Changing an antibody's contacts with a Gaiavirus HTH binding protein

The surface covered by this antibody Fv lay on the HTH binding protein from Gaiavirus, and it was made of short stretches of helix and the loops beside them. It mixed positively charged and other polar side chains with small hydrophobic patches. Nothing described here was made or assayed, so every structure and every effect on binding is a prediction.

Target sequence: MPQFIDDPRWSTENVSKIMQHNGIHSPADLAKAIPISRATLYRAFGTNWSGRATERLVEAIAVRFRVPSYLLVKESPCSAPQPTKRPESGKRNRSGSRGDR

Starting antibody: VH: EVQLVESGGGLVQPGGSLRLSCAASGFTFDDYSMSWVRQAPGKGLEWVSLIIAPLGVIYYADSVKGRFTISRDNSKNTLYLQMNSLRAEDTAVYYCAREANTETADYLDVWGQGTLVTVSS VL: DIQMTQSPSSLSASVGDRVTITCQASQDISTYLNWYQQKPGKAPKLLIYDATKLETGVPSRFSGSGSGTDFTFTISSLQPEDIATYYCQQSYSSSLTFGQGTKVEIK

Predicted complex (target, then binder):
Amino acid sequence: MPQFIDDPRWSTENVSKIMQHNGIHSPADLAKAIPISRATLYRAFGTNWSGRATERLVEAIAVRFRVPSYLLVKESPCSAPQPTKRPESGKRNRSGSRGDR
Amino acid sequence: EVQLVESGGGLVQPGGSLRLSCAASGFTFDDYSMSWVRQAPGKGLEWVSLIIAPLGVIYYADSVKGRFTISRDNSKNTLYLQMNSLRAEDTAVYYCAREANTETADYLDVWGQGTLVTVSS
Amino acid sequence: DIQMTQSPSSLSASVGDRVTITCQASQDISTYLNWYQQKPGKAPKLLIYDATKLETGVPSRFSGSGSGTDFTFTISSLQPEDIATYYCQQSYSSSLTFGQGTKVEIK
Repeated sequence: MPQFIDDPRWSTENVSKIMQHNGIHSPADLAKAIPISRATLYRAFGTNWSGRATERLVEAIAVRFRVPSYLLVKESPCSAPQPTKRPESGKRNRSGSRGDR
Repeated sequence: EVQLVESGGGLVQPGGSLRLSCAASGFTFDDYSMSWVRQAPGKGLEWVSLIIAPLGVIYYADSVKGRFTISRDNSKNTLYLQMNSLRAEDTAVYYCAREANTETADYLDVWGQGTLVTVSS
Repeated sequence: DIQMTQSPSSLSASVGDRVTITCQASQDISTYLNWYQQKPGKAPKLLIYDATKLETGVPSRFSGSGSGTDFTFTISSLQPEDIATYYCQQSYSSSLTFGQGTKVEIK
């Protein structure tokens, strides 16, 4: 099986939660946090952190945010991530960081 | 003022259990990863456990896996550490610490004053 | 777990001296390395994050350098209030680890 055909999709729910909590609003912001180019990140993510995930990108995000790789993708081979049942709609624009430091 | 206050320390016999609490104030608790760090008398810092916002992913040091459980109650702004099967080597001051919420770095920016746990016959 | 080895374990220096502490990681941790100060009887305080970046409000006599496995913490001119134990701490993995600490004393 070619690797590109079997690449899983991003868990848009989990990835967007991580990005929103970390104040990352675009692939350009993400490029500041991980050692992956803006161009690569813009190709990897569609609207609202959607798209297909490659192993390199999943690993880079998993390392940076200390999340198991299987939680970042929808087609996890072991188990589906079910981190919470709470609605996500109430947390739009709240960045959480005050920058006290 | 951002503040973390630990409580629940005390004297306990080997094999016993104790639950530590950490009350948080002055910030949006839900938005921050939290850690427990301990320090045995006269010794260095030892990381114990971490719970990562927003997904609640949990990690433990090997020395406490299977015996300690970290948890949080966001409605009460409180972090917990349930310690079971306590051993003499668990004797330490236990610190609650908040991880800074930045896009580029992870570090413990706010620490409580600590609570002493003594495990002795 | 990633092991963090600090050197020296203790040192004694005069006010105004340059003090250098090293920290070695058991694997490449890029720049995911923090330095904390702990004064006697107090909780630790962050000084340096991401190997080289000074936390807000920390005096400029403190600095950090390095990447990969070898890191250095420097006090350019030791002051009496710098008596403390200093810890490096890696944030590369989810199993965070501290170095064993370096106690700094004034002669």

HC and LC mark residues of the antibody's heavy and light chains, numbered sequentially along each chain, and residues without either label belong to the target. In the starting model, HC P54 and HC L55 of CDR-H2 rested on the helix carrying K17 and I18. The loop residue R66 was surrounded by HC I52, HC Y59 and the acidic HC E99 and HC D106, the last of which also paired with R64. Each candidate was built from the working design, the best one so far, and compared with it.

The first candidate carried LC Y32Q in CDR-L1, and computed binding went up sharply. The tyrosine had only grazed A33 and R64. The glutamine lay against R94, in the target's C-terminal tail, and hydrogen-bonded to it, as an amide readily does with arginine. The antibody also shifted on the target, and HC N101 gained a hydrogen bond to N22. Since the tail's sequence suggests flexibility, the repositioning may have mattered more than the bond to R94. This candidate became the working design.

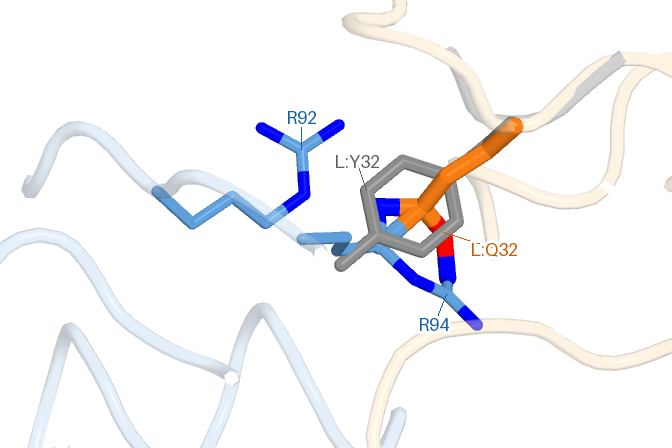
LC Y32Q near R92 and R94, with the old side chain in gray, the new one in orange and target residues in blue. Each close-up shows one of several predicted models, with close polar atoms joined by dashes; the text goes by what most predictions agree on, which may be fewer bonds.

HC N101D and HC E103A, made together in CDR-H3, were predicted to strengthen binding. HC N101 had hydrogen-bonded to N22 and the backbone of H21, whereas the aspartate lay against H21, hydrogen-bonded to it and formed a salt bridge with R66. HC E103 had sat close to the like-charged D29. Alanine removed that charge, kept the contact with I24 and the backbone bond to R64, and added a backbone-to-backbone bond with N22. Nearby, the backbone of HC A53 gained a bond to H21, while HC P54 lost touch with I18. In effect, a negative charge had moved from beside an acid to beside an arginine, which plausibly helped, although the mutations could not be credited separately. Both were carried forward.

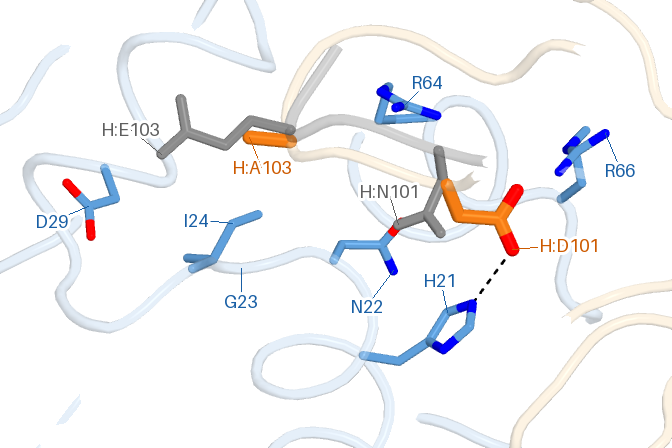
HC N101D and HC E103A with H21, N22, I24, D29, R64 and R66.

A candidate combining HC A103P with HC D106N was predicted to bind far worse. It could not be placed reliably on the target, so only the old contacts offered clues. Proline lacks the backbone NH with which HC A103 could donate a hydrogen bond, and asparagine lacks the charge with which HC D106 paired with R64 and R66. Either loss might have been enough, and the pair was discarded.

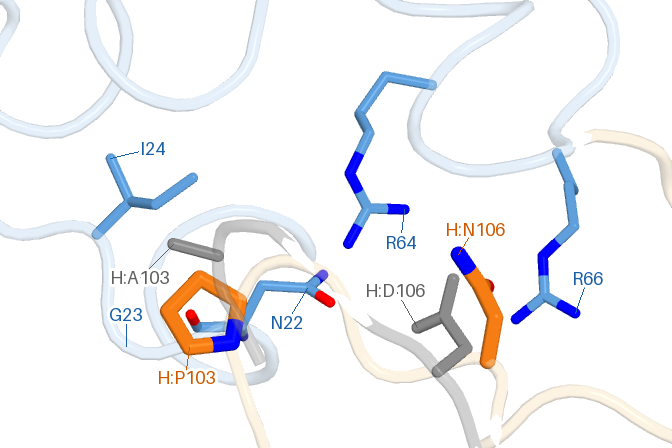
HC A103P and HC D106N with N22, I24, R64 and R66.

With HC D101L, computed binding went down steeply. Leucine is branched like aspartate but has neither charge nor hydrogen-bonding groups on its side chain. It lost the salt bridge to R66 and merely brushed H21. The antibody moved, and although HC P54 regained I18, backbone bonds were lost from HC A53 to H21, HC T102 to R64 and HC A103 to N22. The aspartate, which was retained, appeared to steady its neighbours as well as making contacts of its own.

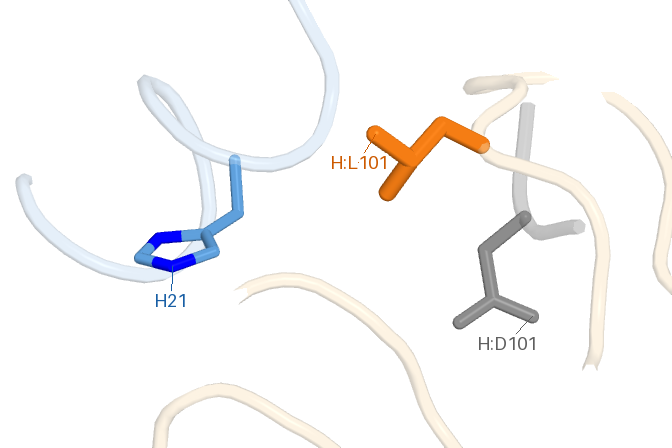
HC D101L beside H21.

HC D106E was predicted to weaken binding greatly. The aspartate had formed salt bridges with R64 and R66, but in the altered pose the glutamate paired with R38 and lay against S37, elsewhere on the target. The HC D31 backbone bond to H21 and the HC V57 contact with V67 also disappeared. The charge was unchanged, so the extra methylene group probably spoiled the fit at the original arginines. Aspartate stayed.

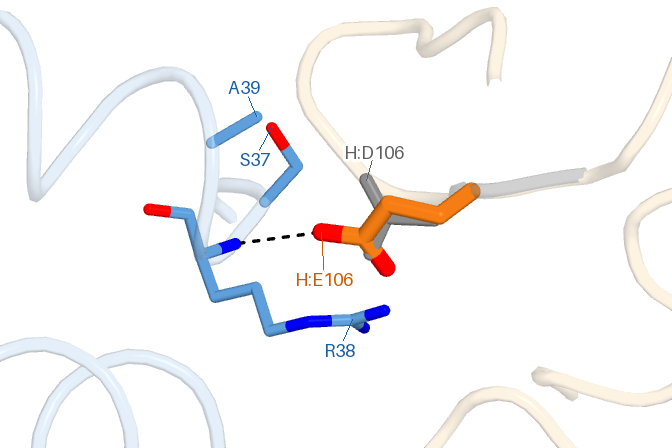
HC D106E with S37, R38 and A39.

Pairing HC D31W in CDR-H1 with HC V57F in CDR-H2 gave a candidate predicted to bind much worse. Tryptophan preserved the backbone bond to H21. Phenylalanine touched P68, where valine had touched both V67 and P68, and the antibody shifted. The added aromatic bulk may have been hard to accommodate, but these modest contact changes did not explain so large a drop. Neither mutation was kept.

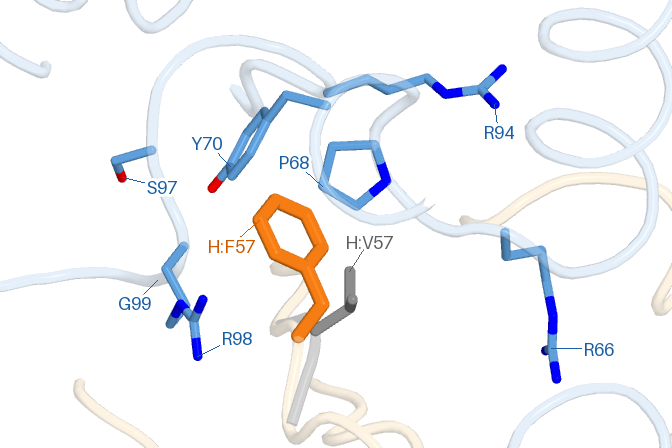
HC V57F with target residues including R66, P68 and Y70.

Computed binding also went far down when HC D31E was combined with HC Y59V, and no dependable model of the complex emerged. HC D31 had bonded to H21 through its backbone, which glutamate could in principle also do. HC Y59 had lain against R66 and hydrogen-bonded to its backbone, a role for which valine is too short and nonpolar. That made the tyrosine's loss the likelier cause, though it was not tested alone.

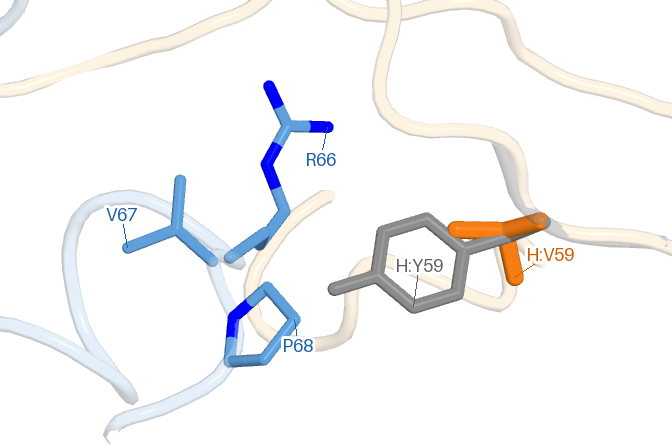
HC Y59V with R66, V67 and P68.

The candidate with HC S33Y and HC Y59F was predicted to bind far worse, and its position on the target was uncertain. The small HC S33 in CDR-H1 had only skimmed H21, and a tyrosine there may have crowded the interface. Phenylalanine kept the ring of HC Y59 but lacked the hydroxyl needed to bond to the R66 backbone. Either change could have been responsible, and the working design stood.

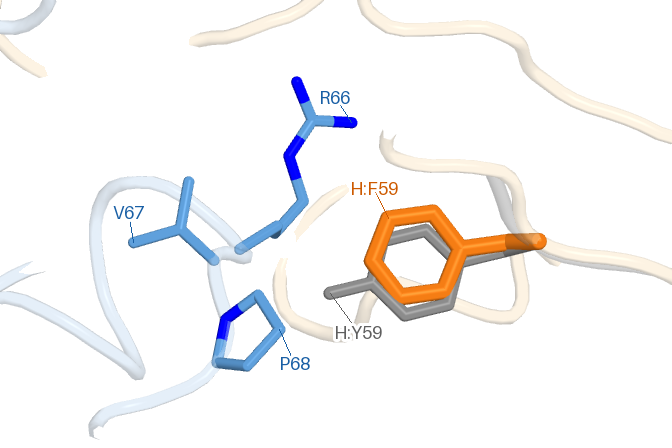
HC Y59F with R66, V67 and P68.

HC D31T left computed binding essentially unchanged. Threonine made the same backbone bond to H21 as aspartate, consistent with a contact that needs no particular side chain. This hinted that the earlier losses involving HC D31 came from the partner mutations, although larger residues here might behave differently. With nothing gained, aspartate was kept.

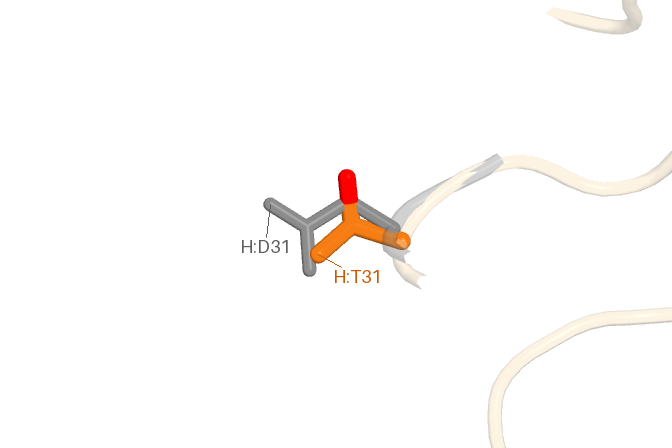
HC D31T, with no target residue near enough to be drawn.

Introducing HC D101Y was predicted to weaken binding severely, and left no trustworthy pose to inspect. Tyrosine can form hydrogen bonds, but it is much larger than aspartate and cannot replace the salt bridge to R66. Together with the leucine result, this suggested that the space between H21 and R66 suited a small polar residue. The mutation was rejected.

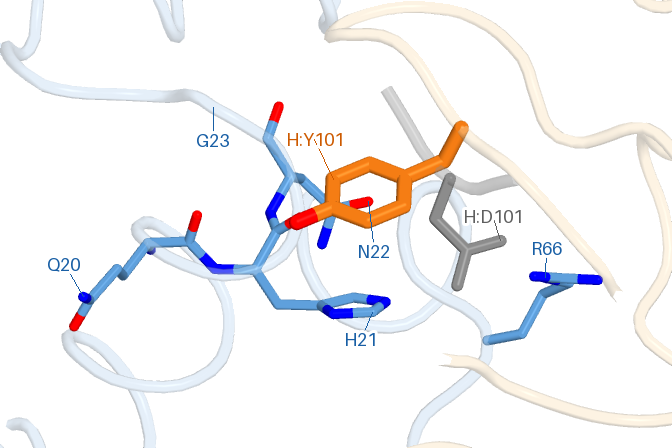
HC D101Y with H21, N22 and R66.

For HC V57R together with LC Y92F in CDR-L3, computed binding went down by a wide margin, and the complex could not be modelled with confidence. Arginine replaced a compact hydrophobic contact on V67 and P68 with a long, positive side chain near the already positive R66. LC Y92 had made only glancing contact with V63 and R66 and lost just its hydroxyl. Suspicion therefore fell on the arginine, without proof, and both mutations were dropped.

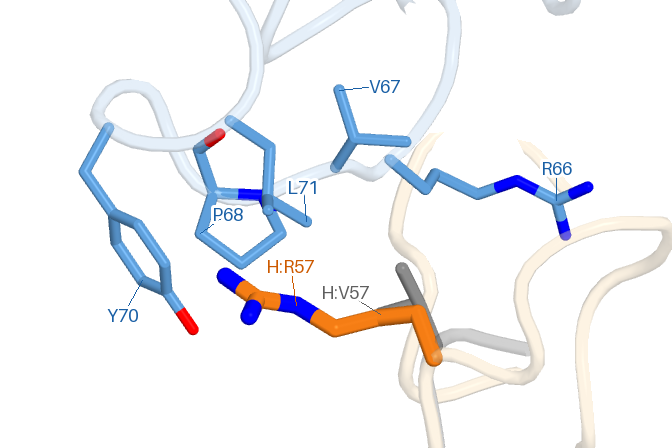
HC V57R with R66, V67, P68 and L71.

The candidate carrying HC I52L in CDR-H2 was predicted to bind better. Leucine rested against R66 as isoleucine had, a reminder that the hydrocarbon stem of arginine offers a surface for nonpolar packing. HC P54 recovered its contact with I18, while the HC A53 bond to H21 and the HC V57 contact with V67 were lost. Moving the side chain's branch point may have let the loop settle more comfortably, but the contacts gave no clear reason for the gain. This became the working design.

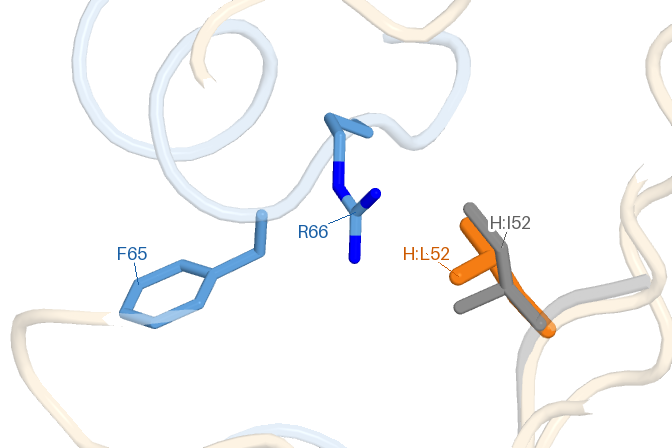
HC I52L with F65 and R66.

HC V57L made little difference to computed binding. Valine had been touching only P68, and the longer leucine reached V67 and L71 as well, but HC Y59 no longer lay against R66. The gain and loss may have cancelled, so covering more hydrophobic surface brought no predicted benefit. Valine was retained.

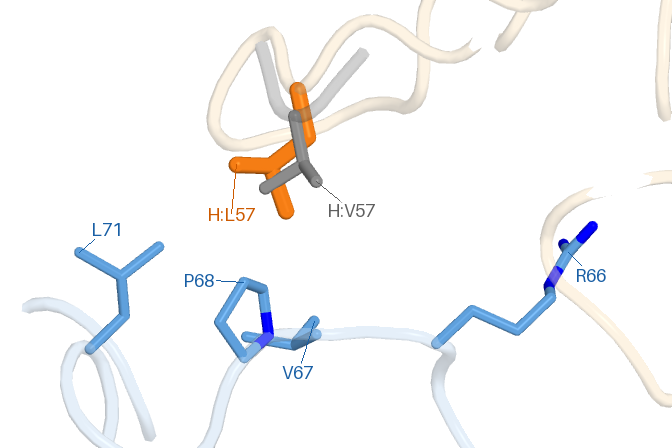
HC V57L with R66, V67, P68 and L71.

With HC T102P in CDR-H3, the antibody was predicted to bind much worse. The threonine's backbone had hydrogen-bonded to R64, whereas proline lay against H21 in a displaced pose. HC D101 lost its hold on H21, and HC Y59 lost its packing against R66. Proline restricts the backbone and removes its NH, so it probably distorted the loop. It was not adopted.

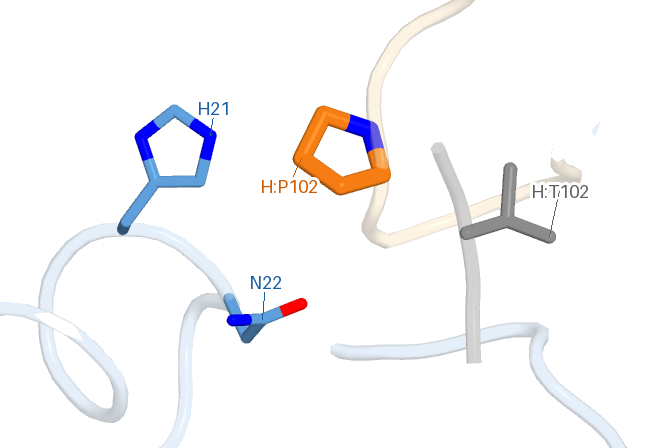
HC T102P with H21 and N22.

HC P54F was predicted to weaken binding. Proline had fitted against K17, I18 and H21 on the helix. Phenylalanine kept I18 and H21 and reached V67, but gave up K17 as the antibody shifted. The compact ring of proline seemingly matched this surface better and may also have helped to shape CDR-H2, so it stayed.

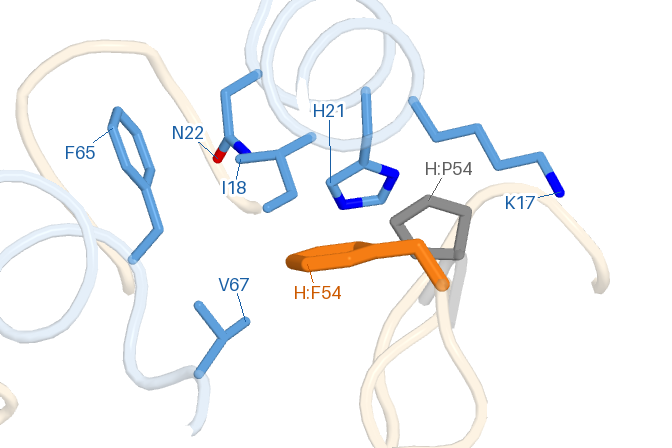
HC P54F with K17, I18, H21 and V67.

The best design overall thus carried LC Y32Q, HC N101D, HC E103A and HC I52L. It was predicted to bind far better than the starting antibody, and its interface was modelled with confidence, although the bond from LC Q32 to R94 was no longer among its contacts.

Final antibody: VH: EVQLVESGGGLVQPGGSLRLSCAASGFTFDDYSMSWVRQAPGKGLEWVSLILAPLGVIYYADSVKGRFTISRDNSKNTLYLQMNSLRAEDTAVYYCAREADTATADYLDVWGQGTLVTVSS VL: DIQMTQSPSSLSASVGDRVTITCQASQDISTQLNWYQQKPGKAPKLLIYDATKLETGVPSRFSGSGSGTDFTFTISSLQPEDIATYYCQQSYSSSLTFGQGTKVEIK

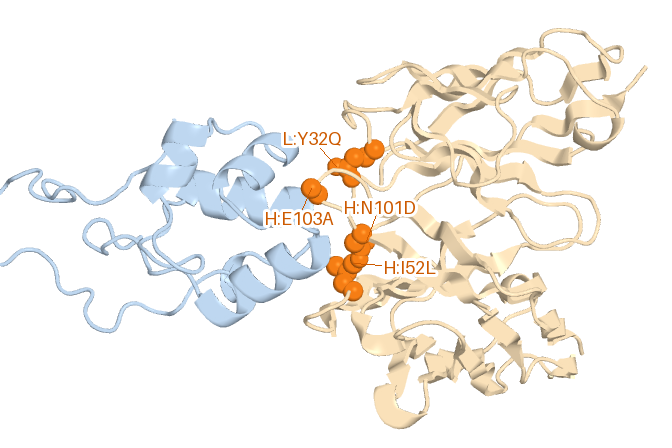
The whole final complex, with the target in pale blue, the antibody in pale orange and the side chains that differ from the start as orange spheres.

Taken together, the predictions favored a binder built around R66, R64 and H21. R66 was met by the acids HC E99, HC D101 and HC D106, with HC L52, HC Y59 and LC S94 lying against it. Short aspartates were preferred at HC 101, which also held H21, and at HC 106, which also paired with R64. CDR-H3 did best with its backbone free to bond to R64 and N22, and with the small, uncharged HC A103 against I24. Compact hydrophobic residues suited CDR-H2, with HC P54 and HC L55 on the K17 and I18 helix and valine or leucine at HC 57 on P68. In the light chain, glutamine was favored over tyrosine at LC 32.

The predictions argued against leucine or tyrosine at HC 101, a longer acid at HC 106, proline at HC 102 and phenylalanine at HC 54. Less certainly, because these mutations came in pairs, they also disfavored replacing HC Y59, placing an aromatic or positive side chain at HC 57, and putting proline or an acid at HC 103.